# Substitutions in a minibinder against a DUF2835 family protein

The target is a DUF2835 family protein from Gammaproteobacteria.

Target sequence: MSNPGPAVSSIDVRLSIPAQEYLRLYQSGVANVSAVAVDGRRVQFPSRALRPFVTHQGVVGMFRLYLDEDNRLVNLVRV

Starting binder sequence: SRQERAGREILPQLPNYTAKEREKIDDPFFPILMKKFKAFVMANLKVKNSGNPSKKDKKKLKKARKRFDRLAAVLSKVFARIAELAAEEAAQ

Backbone model:
């Protein structure tokens, strides 16, 4: 299993993780976050991908996940 | 003082790391950021759960928020600069 390849698809998720909930997630060592995408499918991705987006409000906004052909996360951006 | 030079000296001495290796460099700073975040969350809960929060508790919350926001902004600049250097090295 090697590094993720180039992105071939994307999925949009809306996140609303309040600050207290994000702190609990971090302290518990949760490796992956599960969320329901805009299209209704459940997605799971590494929690550390959210680290750049932590504010005093927690992690709140619309995010785009770019995935490779093996459904591995290539990048995550706020949209 | 270090405050006056912070903007010019936030750049680490950057070796020839890949983008993946640079992500590992970022990990030591995130626990430090989360320590500030925890202080903010705890101060916020104390004020939020109080019917009549004290001036001292409001001041602690404001201070904890500022400390978190300031560190987050510094780390954002560091990560942005590391990403720029990585892109320049990849283009060479």
């Amino acid at each position: 299993m090697s590094n993720p390849g180039p992105a071939v698809s994307s999925i949009d998720v809306r996140l609303s993780i309040p600050a207290q909930e994000y702190l609990r997630l971090y302290q518990s060592g949760v490796a992956n976050v599960s969320a329901v995408a805009v299209d209704g499918r459940r997605v799971q991705f590494p929690s550390r991908a959210l680290r750049p987006f932590v504010t005093h409000q927690g992690v709140v906004g619309m995010f785009r996940l770019y995935l490779d052909e093996d459904n591995r996360l290539v990048n995550l951006v706020r949209v | 003082s270090r405050q006056e030079r912070a903007g010019r000296e936030i750049l680490p001495q950057l070796p020839n790391y890949t983008a993946k290796e640079r992500e590992k460099i970022d990990d030591p700073f995130f626990p430090i950021l989360m320590k500030k975040f925890k202080a903010f969350v705890m101060a916020n809960l104390k004020v939020k759960n109080s019917g009549n929060p004290s001036k001292k508790d409001k001041k602690k919350l404001k201070k904890a928020r500022k400390r978190f926001d300031r560190l987050a902004a510094v780390l954002s600049k560091v990560f942005a600069r590391i990403a720029e250097l990585a892109a320049e090295e990849a283009a060479q």

Every structure and outcome here comes from computational prediction, with nothing measured in an assay.

1. Q: For binding, is the binder mutant with F to D at position 40 and V to N at position 41 an upgrade or a downgrade? A: A large predicted downgrade, so the starting design remains the incumbent. On binder helix 2, F40 rests against target H56, and V41 against target A19, Q20 and L23. The mutant cannot be placed reliably, suggesting that this patch needs nonpolar cover, though the blame cannot be divided between the substitutions.

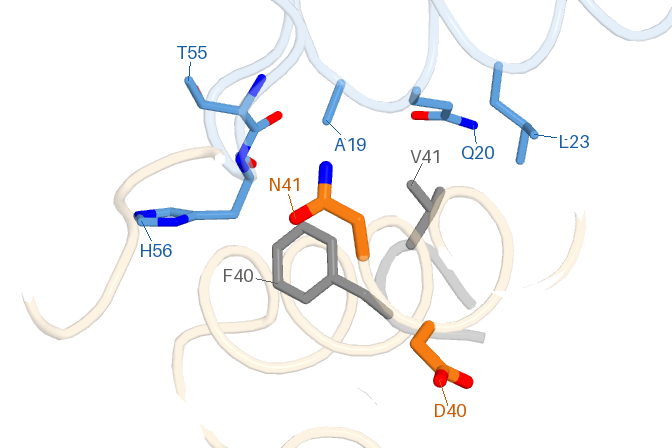
Binder D40 and N41 overlaid on the incumbent's pose near target A19, Q20, L23 and H56, with old side chains gray, new ones orange and target residues blue. Dashes in these pictures mark polar contacts in a single prediction; the text goes by what most predictions agree on, which may be fewer bonds.

2. Q: How is binding affected by M to I at position 34? A: Negatively, in the prediction. On helix 2, binder M34 lies against target Y22 and Y26, whereas isoleucine keeps only Y26 and the binder shifts. A shorter, branched side chain probably cannot match methionine's flexible reach.

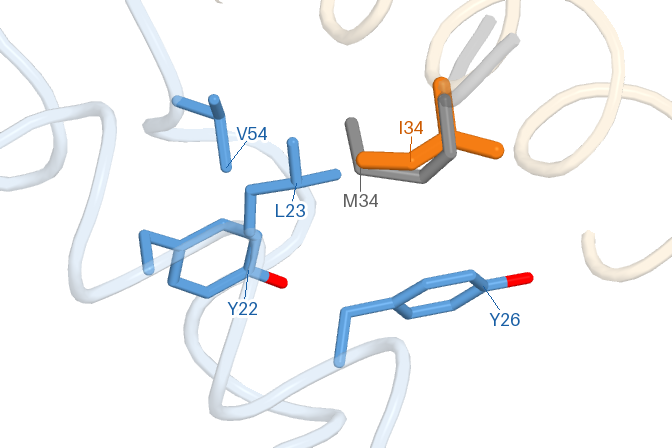
M to I at binder position 34, beside target Y22, L23, Y26 and V54.

3. Q: Does K to Y at position 20 improve binding? A: No; predicted binding is about the same, and the incumbent stays. The pose moves, but neither residue at this helix 2 position makes lasting contact with the target, which fits a neutral result.

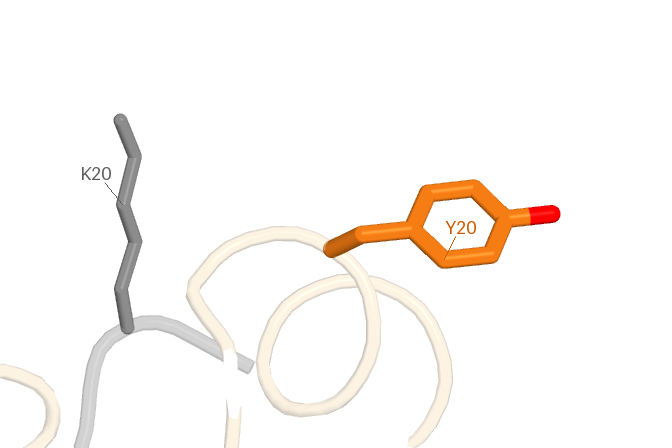
K to Y at binder position 20, with the old binder overlaid on the new pose and no target residue close enough to draw.

4. Q: Is the mutant with E to R at position 23 and F to Y at position 30 an upgrade or a downgrade? A: A predicted downgrade. On helix 2, binder E23 forms a salt bridge with target R48, which the like-charged arginine gives up. Binder F30 nestles against target Y22, Y26 and R51, while tyrosine, in a shifted pose, meets R51 and P52. Either the charge reversal or the lost aromatic packing could be responsible.

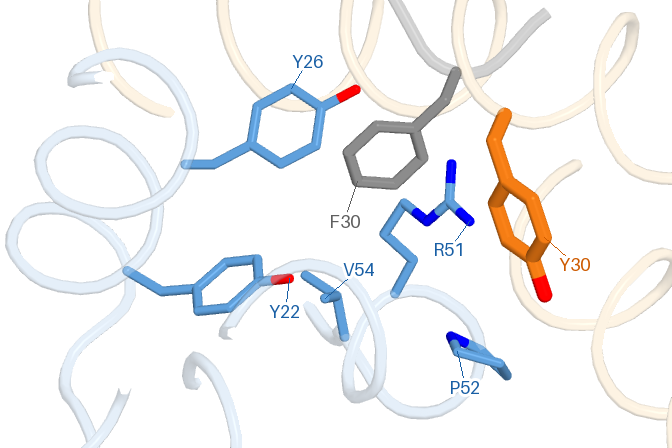
F to Y at binder position 30, among target Y22, Y26, R51 and P52.

5. Q: How is binding affected by F to V at position 37? A: Very negatively, as modelled. Binder F37 reaches from helix 2 into a hydrophobic patch of target A19, Y22, L23 and V54. Valine misses Y22 and only grazes the others. As the pose shifts, binder F30 picks up target V54 and binder M34 picks up target L23, which binder V41 loses. These adjustments apparently cannot replace the ring's bulk.

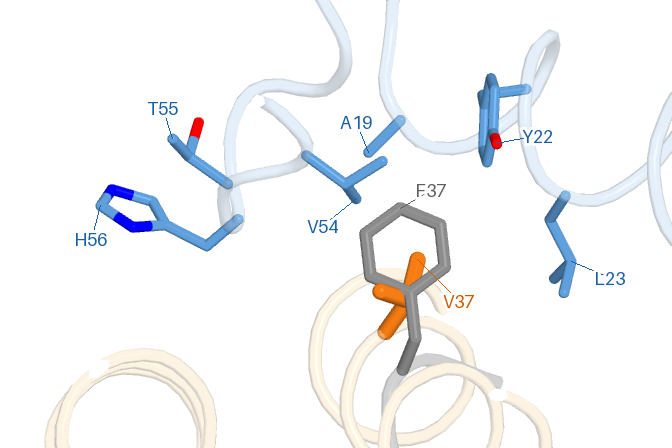
F to V at binder position 37, among target A19, Y22, L23 and V54.

6. Q: Does P to G at position 12 represent an improvement in binding? A: Yes, a predicted improvement, and this mutant becomes the incumbent. Neither residue at this helix 1 position holds a contact with the target, so direct contacts do not explain the gain. Replacing rigid proline may let the binder settle differently, and the pose does move. In the new incumbent, binder D26 and D27 both form salt bridges with target R48 and R51.

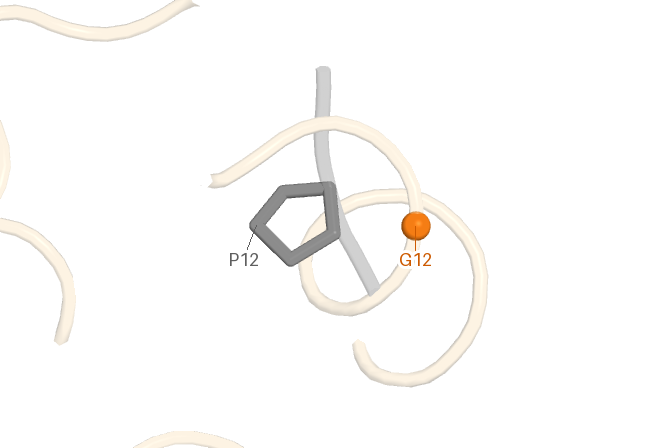
P to G at binder position 12, with the old binder overlaid on the new pose and no target residue close enough to draw.

7. Q: Is the mutant with F to R at position 37 and V to T at position 41 an upgrade or a downgrade? A: A large computed downgrade. Together, binder F37 and V41 cover target A19, Q20, Y22, L23 and V54, and the mutant finds no dependable pose. Burying a charge on this largely nonpolar surface is a likely cost, although threonine's hydroxyl may also contribute.

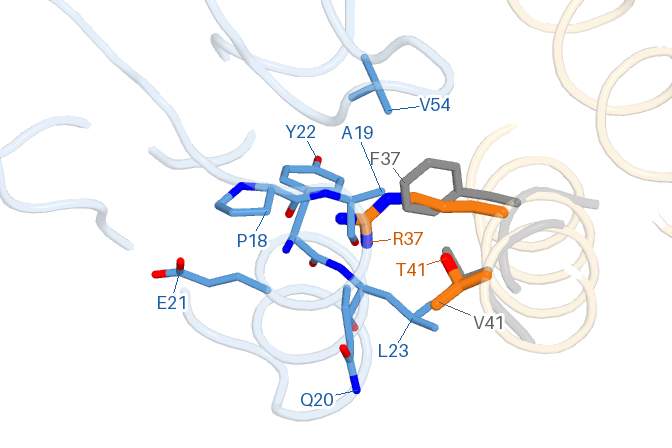
Binder R37 and T41 overlaid on the incumbent's pose near target A19, Q20, Y22, L23 and V54.

8. Q: How is binding affected by K to Y at position 38? A: Negatively, by prediction. Both side chains reach from helix 2 to target L23, but the pose shifts. Binder E23 loses a backbone hydrogen bond to target R48, and salt bridges break between binder D26 and target R51 and between binder D27 and target R48. The cost seems to arise away from the substitution, so it may depend on the surrounding sequence.

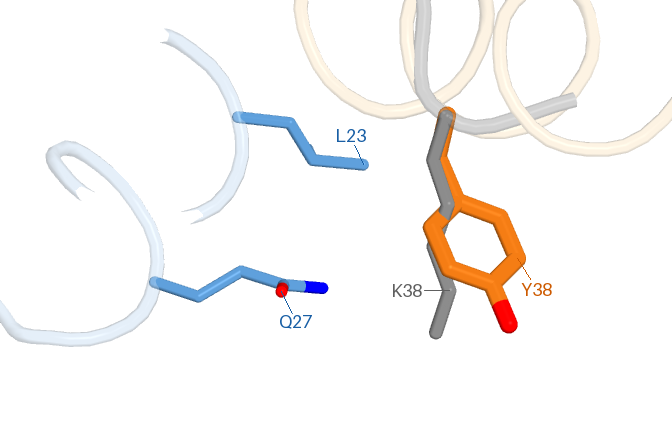
K to Y at binder position 38, beside target L23 and Q27.

9. Q: Does F to L at position 37, with F to M at position 79, improve binding? A: No, the prediction is a regression. Binder L37 retains target A19 and L23 but loses Y22 and V54 in a shifted pose. On helix 3, binder F79 leans on target P52, while methionine finds no regular partner. Both replacements are hydrophobic, so size or shape probably matters at one or both sites.

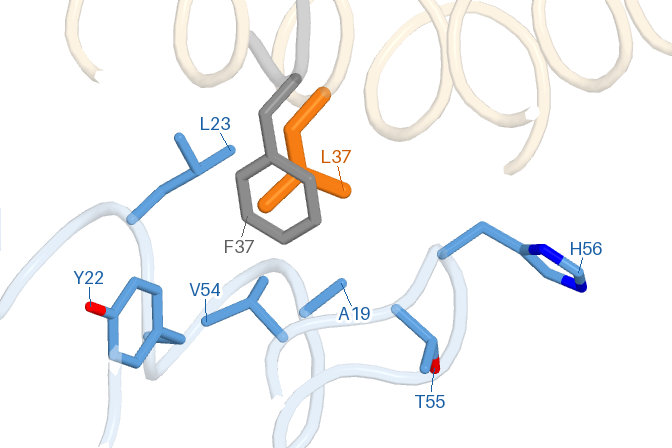
F to L at binder position 37, among target A19, Y22, L23 and V54.

10. Q: Is K to V at position 38 an upgrade or a downgrade? A: A modelled downgrade. Valine still touches target L23, and in the altered pose binder D69 settles against target H56. However, binder D26 loses its salt bridges to target R48 and R51. The wider rearrangement may matter more than the preserved local contact.

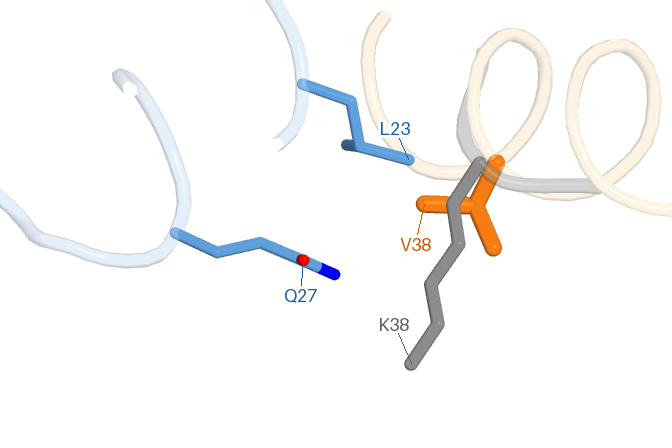
K to V at binder position 38, beside target L23 and Q27.

11. Q: How is binding affected by F to Y at position 37 and D to Q at position 69? A: Very negatively, in the computation. The incumbent's F37 fills the patch around target Y22 and V54, and its D69, on helix 3, hydrogen-bonds to target H56. No trustworthy pose emerges for the mutant. The added hydroxyl may not fit the patch, or glutamine may spoil the hydrogen bond; this pair cannot distinguish the two.

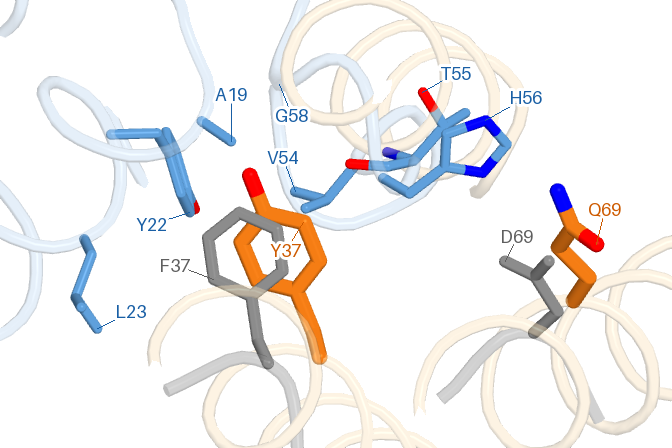
Binder Y37 and Q69 overlaid on the incumbent's pose near target Y22, L23, V54 and H56.

12. Q: Does M to Y at position 34 improve binding? A: No, a large regression is predicted. Binder M34 fits against target Y22 and Y26, but with tyrosine the binder's placement becomes uncertain. Since isoleucine also does worse, this site seems to suit a slender, flexible chain better than a branch or a rigid ring.

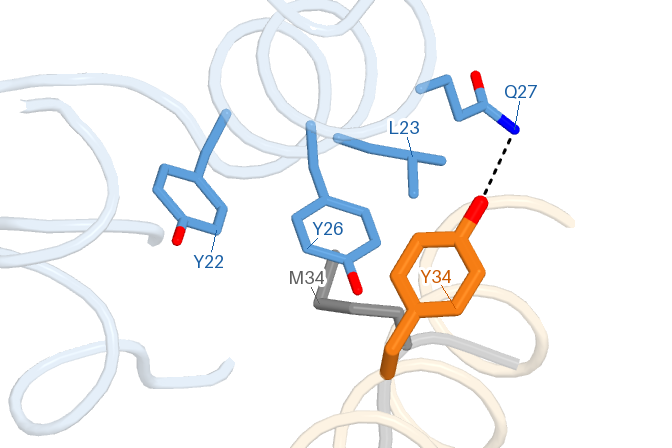
M to Y at binder position 34, beside target Y22, L23, Y26 and Q27.

13. Q: Is F to L at position 40 an upgrade or a downgrade? A: A predicted downgrade. Leucine still meets target H56, as phenylalanine does, but binder D69 loses its hydrogen bond to that histidine. The flat ring may help hold the histidine where the aspartate can reach it.

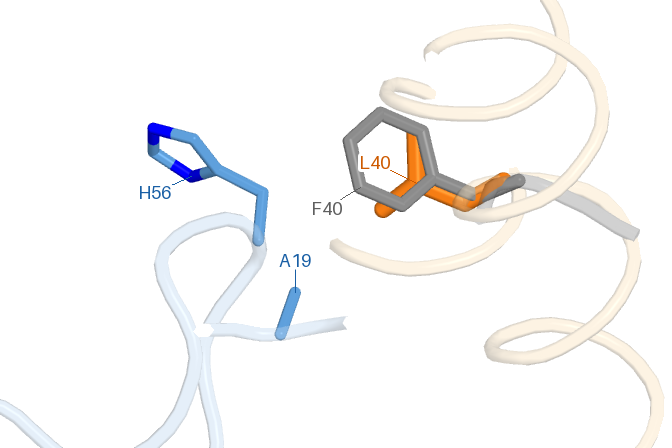
F to L at binder position 40, beside target A19 and H56.

14. Q: How is binding affected by F to K at position 40 and D to N at position 69? A: It is expected to suffer greatly. Binder F40 and D69 both engage target H56, and changing them together leaves no credible pose. Trading a ring for a positive charge while neutralizing the acid plausibly makes a poor setting for histidine, though neither substitution is tested alone.

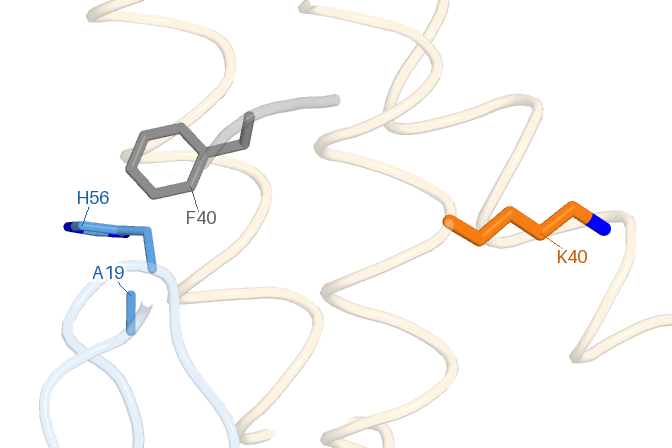
F to K at binder position 40, overlaid on the incumbent's pose near target A19 and H56.

15. Q: Does K to I at position 38 represent an improvement? A: No, a computed regression. Isoleucine preserves the contact with target L23, but the binder moves and its E23 loses the backbone hydrogen bond to target R48. As with valine, branching near the backbone may suit this helical position poorly, even beside a hydrophobic partner.

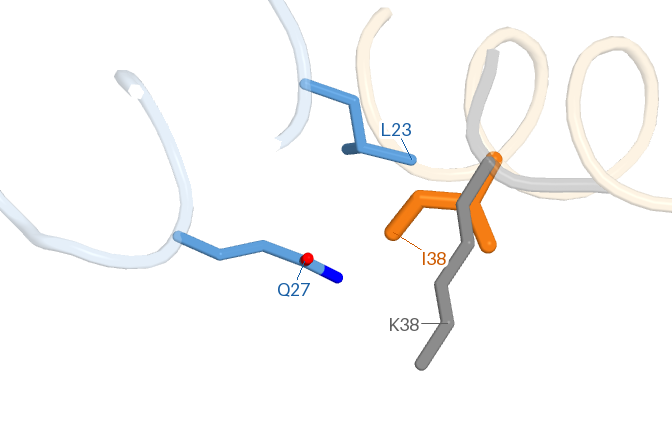
K to I at binder position 38, beside target L23 and Q27.

16. Q: Is the mutant with E to L at position 23 and F to N at position 30 an upgrade or a downgrade? A: A large predicted downgrade. Binder position 23 trades its backbone hydrogen bond with target R48 for contact with target A49. Binder N30 hydrogen-bonds to target Y26 and R51 and still lies against R51, but the ring's packing with target Y22 and Y26 is gone. The shifted pose also separates binder D27 from target R48 and binder F37 from target Y22. The new hydrogen bonds apparently cannot repay these combined losses.

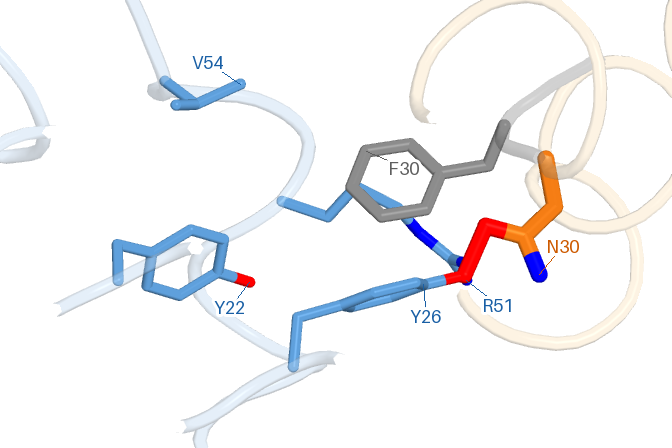
F to N at binder position 30, among target Y22, Y26, R51 and V54.

17. Q: How is binding affected by D to N at position 27 and F to W at position 68? A: Very negatively, as modelled. On helix 2, neutral N27 gives up the salt bridges to target R48 and R51. On helix 3, W68 covers target V54, T55 and H56, as phenylalanine does. The pose moves: binder F79 gains target R51, but binder E23 loses target R48 and binder F37 loses target Y22. Lost charge, added bulk or both could be responsible.

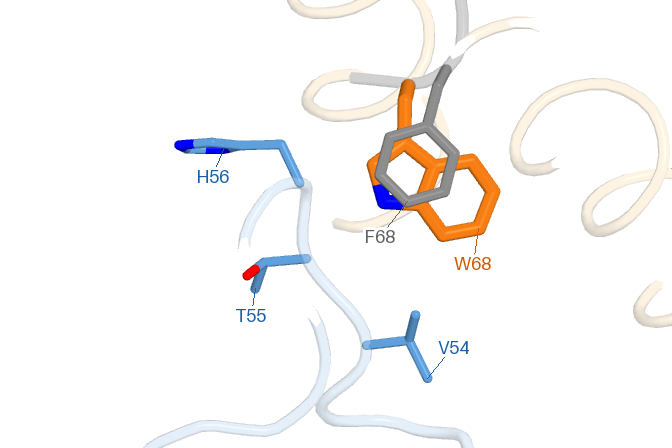
F to W at binder position 68, beside target V54, T55 and H56.

18. Q: Does D to S at position 26, with K to Y at position 38, improve binding? A: Yes, a predicted improvement, and both substitutions enter the incumbent. On helix 2, S26 gives up the salt bridges to target R48 and R51, while Y38 keeps the contact with target L23. Binder E23 loses its backbone hydrogen bond to target R48, but helix 3 gains ground: binder S76 and A80 meet target P52, and binder F79 meets target R51. Because Y38 alone does worse against the same incumbent, S26 helps in its presence, perhaps by allowing this extra packing. Whether S26 would help alone is unknown.

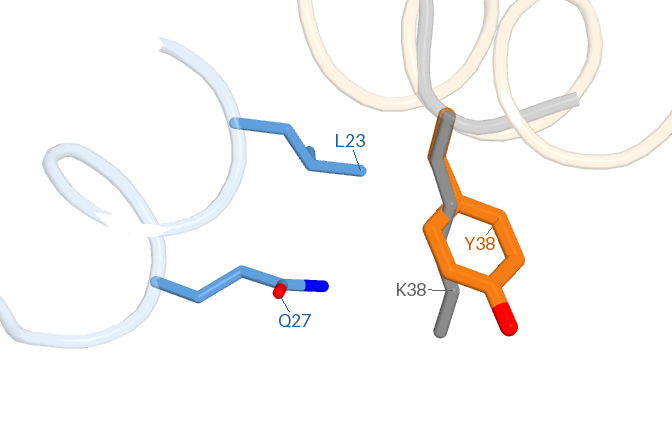
K to Y at binder position 38, beside target L23 and Q27.

The best design carries P to G at position 12, D to S at position 26 and K to Y at position 38. Its interface is modelled with confidence, and it is predicted to bind far better than the start.

Final binder sequence: SRQERAGREILGQLPNYTAKEREKISDPFFPILMKKFYAFVMANLKVKNSGNPSKKDKKKLKKARKRFDRLAAVLSKVFARIAELAAEEAAQ

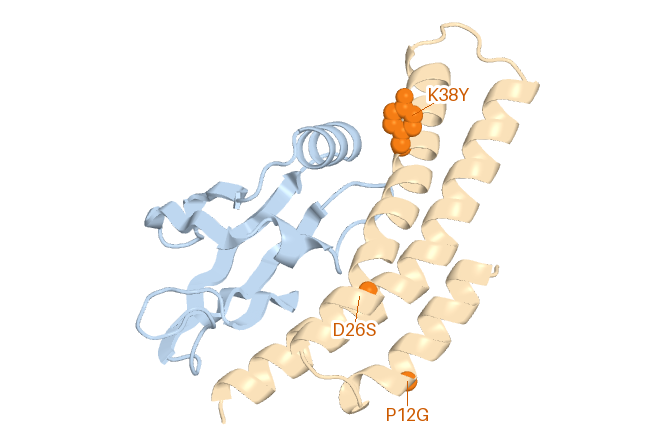
The whole final complex, with the target pale blue, the binder pale orange and side chains that differ from the start as orange spheres.

The predictions favor a closely fitted hydrophobic face on binder helix 2. That means phenylalanine at 37 against target A19, Y22, L23 and V54, with phenylalanine at 30 and flexible methionine at 34 against target Y22 and Y26. Binder V41 and L45 extend this face to target Q20. Around target H56, the favored arrangement has phenylalanines at binder positions 40 and 68 and a hydrogen-bonding aspartate at 69. Binder D27 supplies negative charge for target R48 and R51, while binder S76, F79 and A80 cover target P52. Support is most direct for positions 34, 37 and 40, where single substitutions isolate the effect.

The predictions disfavor shrinking the rings at 37 and 40, putting isoleucine or tyrosine at 34, putting valine or isoleucine at 38, and combinations that bring polar or charged groups into the hydrophobic face. Tyrosine at 38 is favored only alongside serine at 26, so a substitution is best judged by its effect on the whole interface.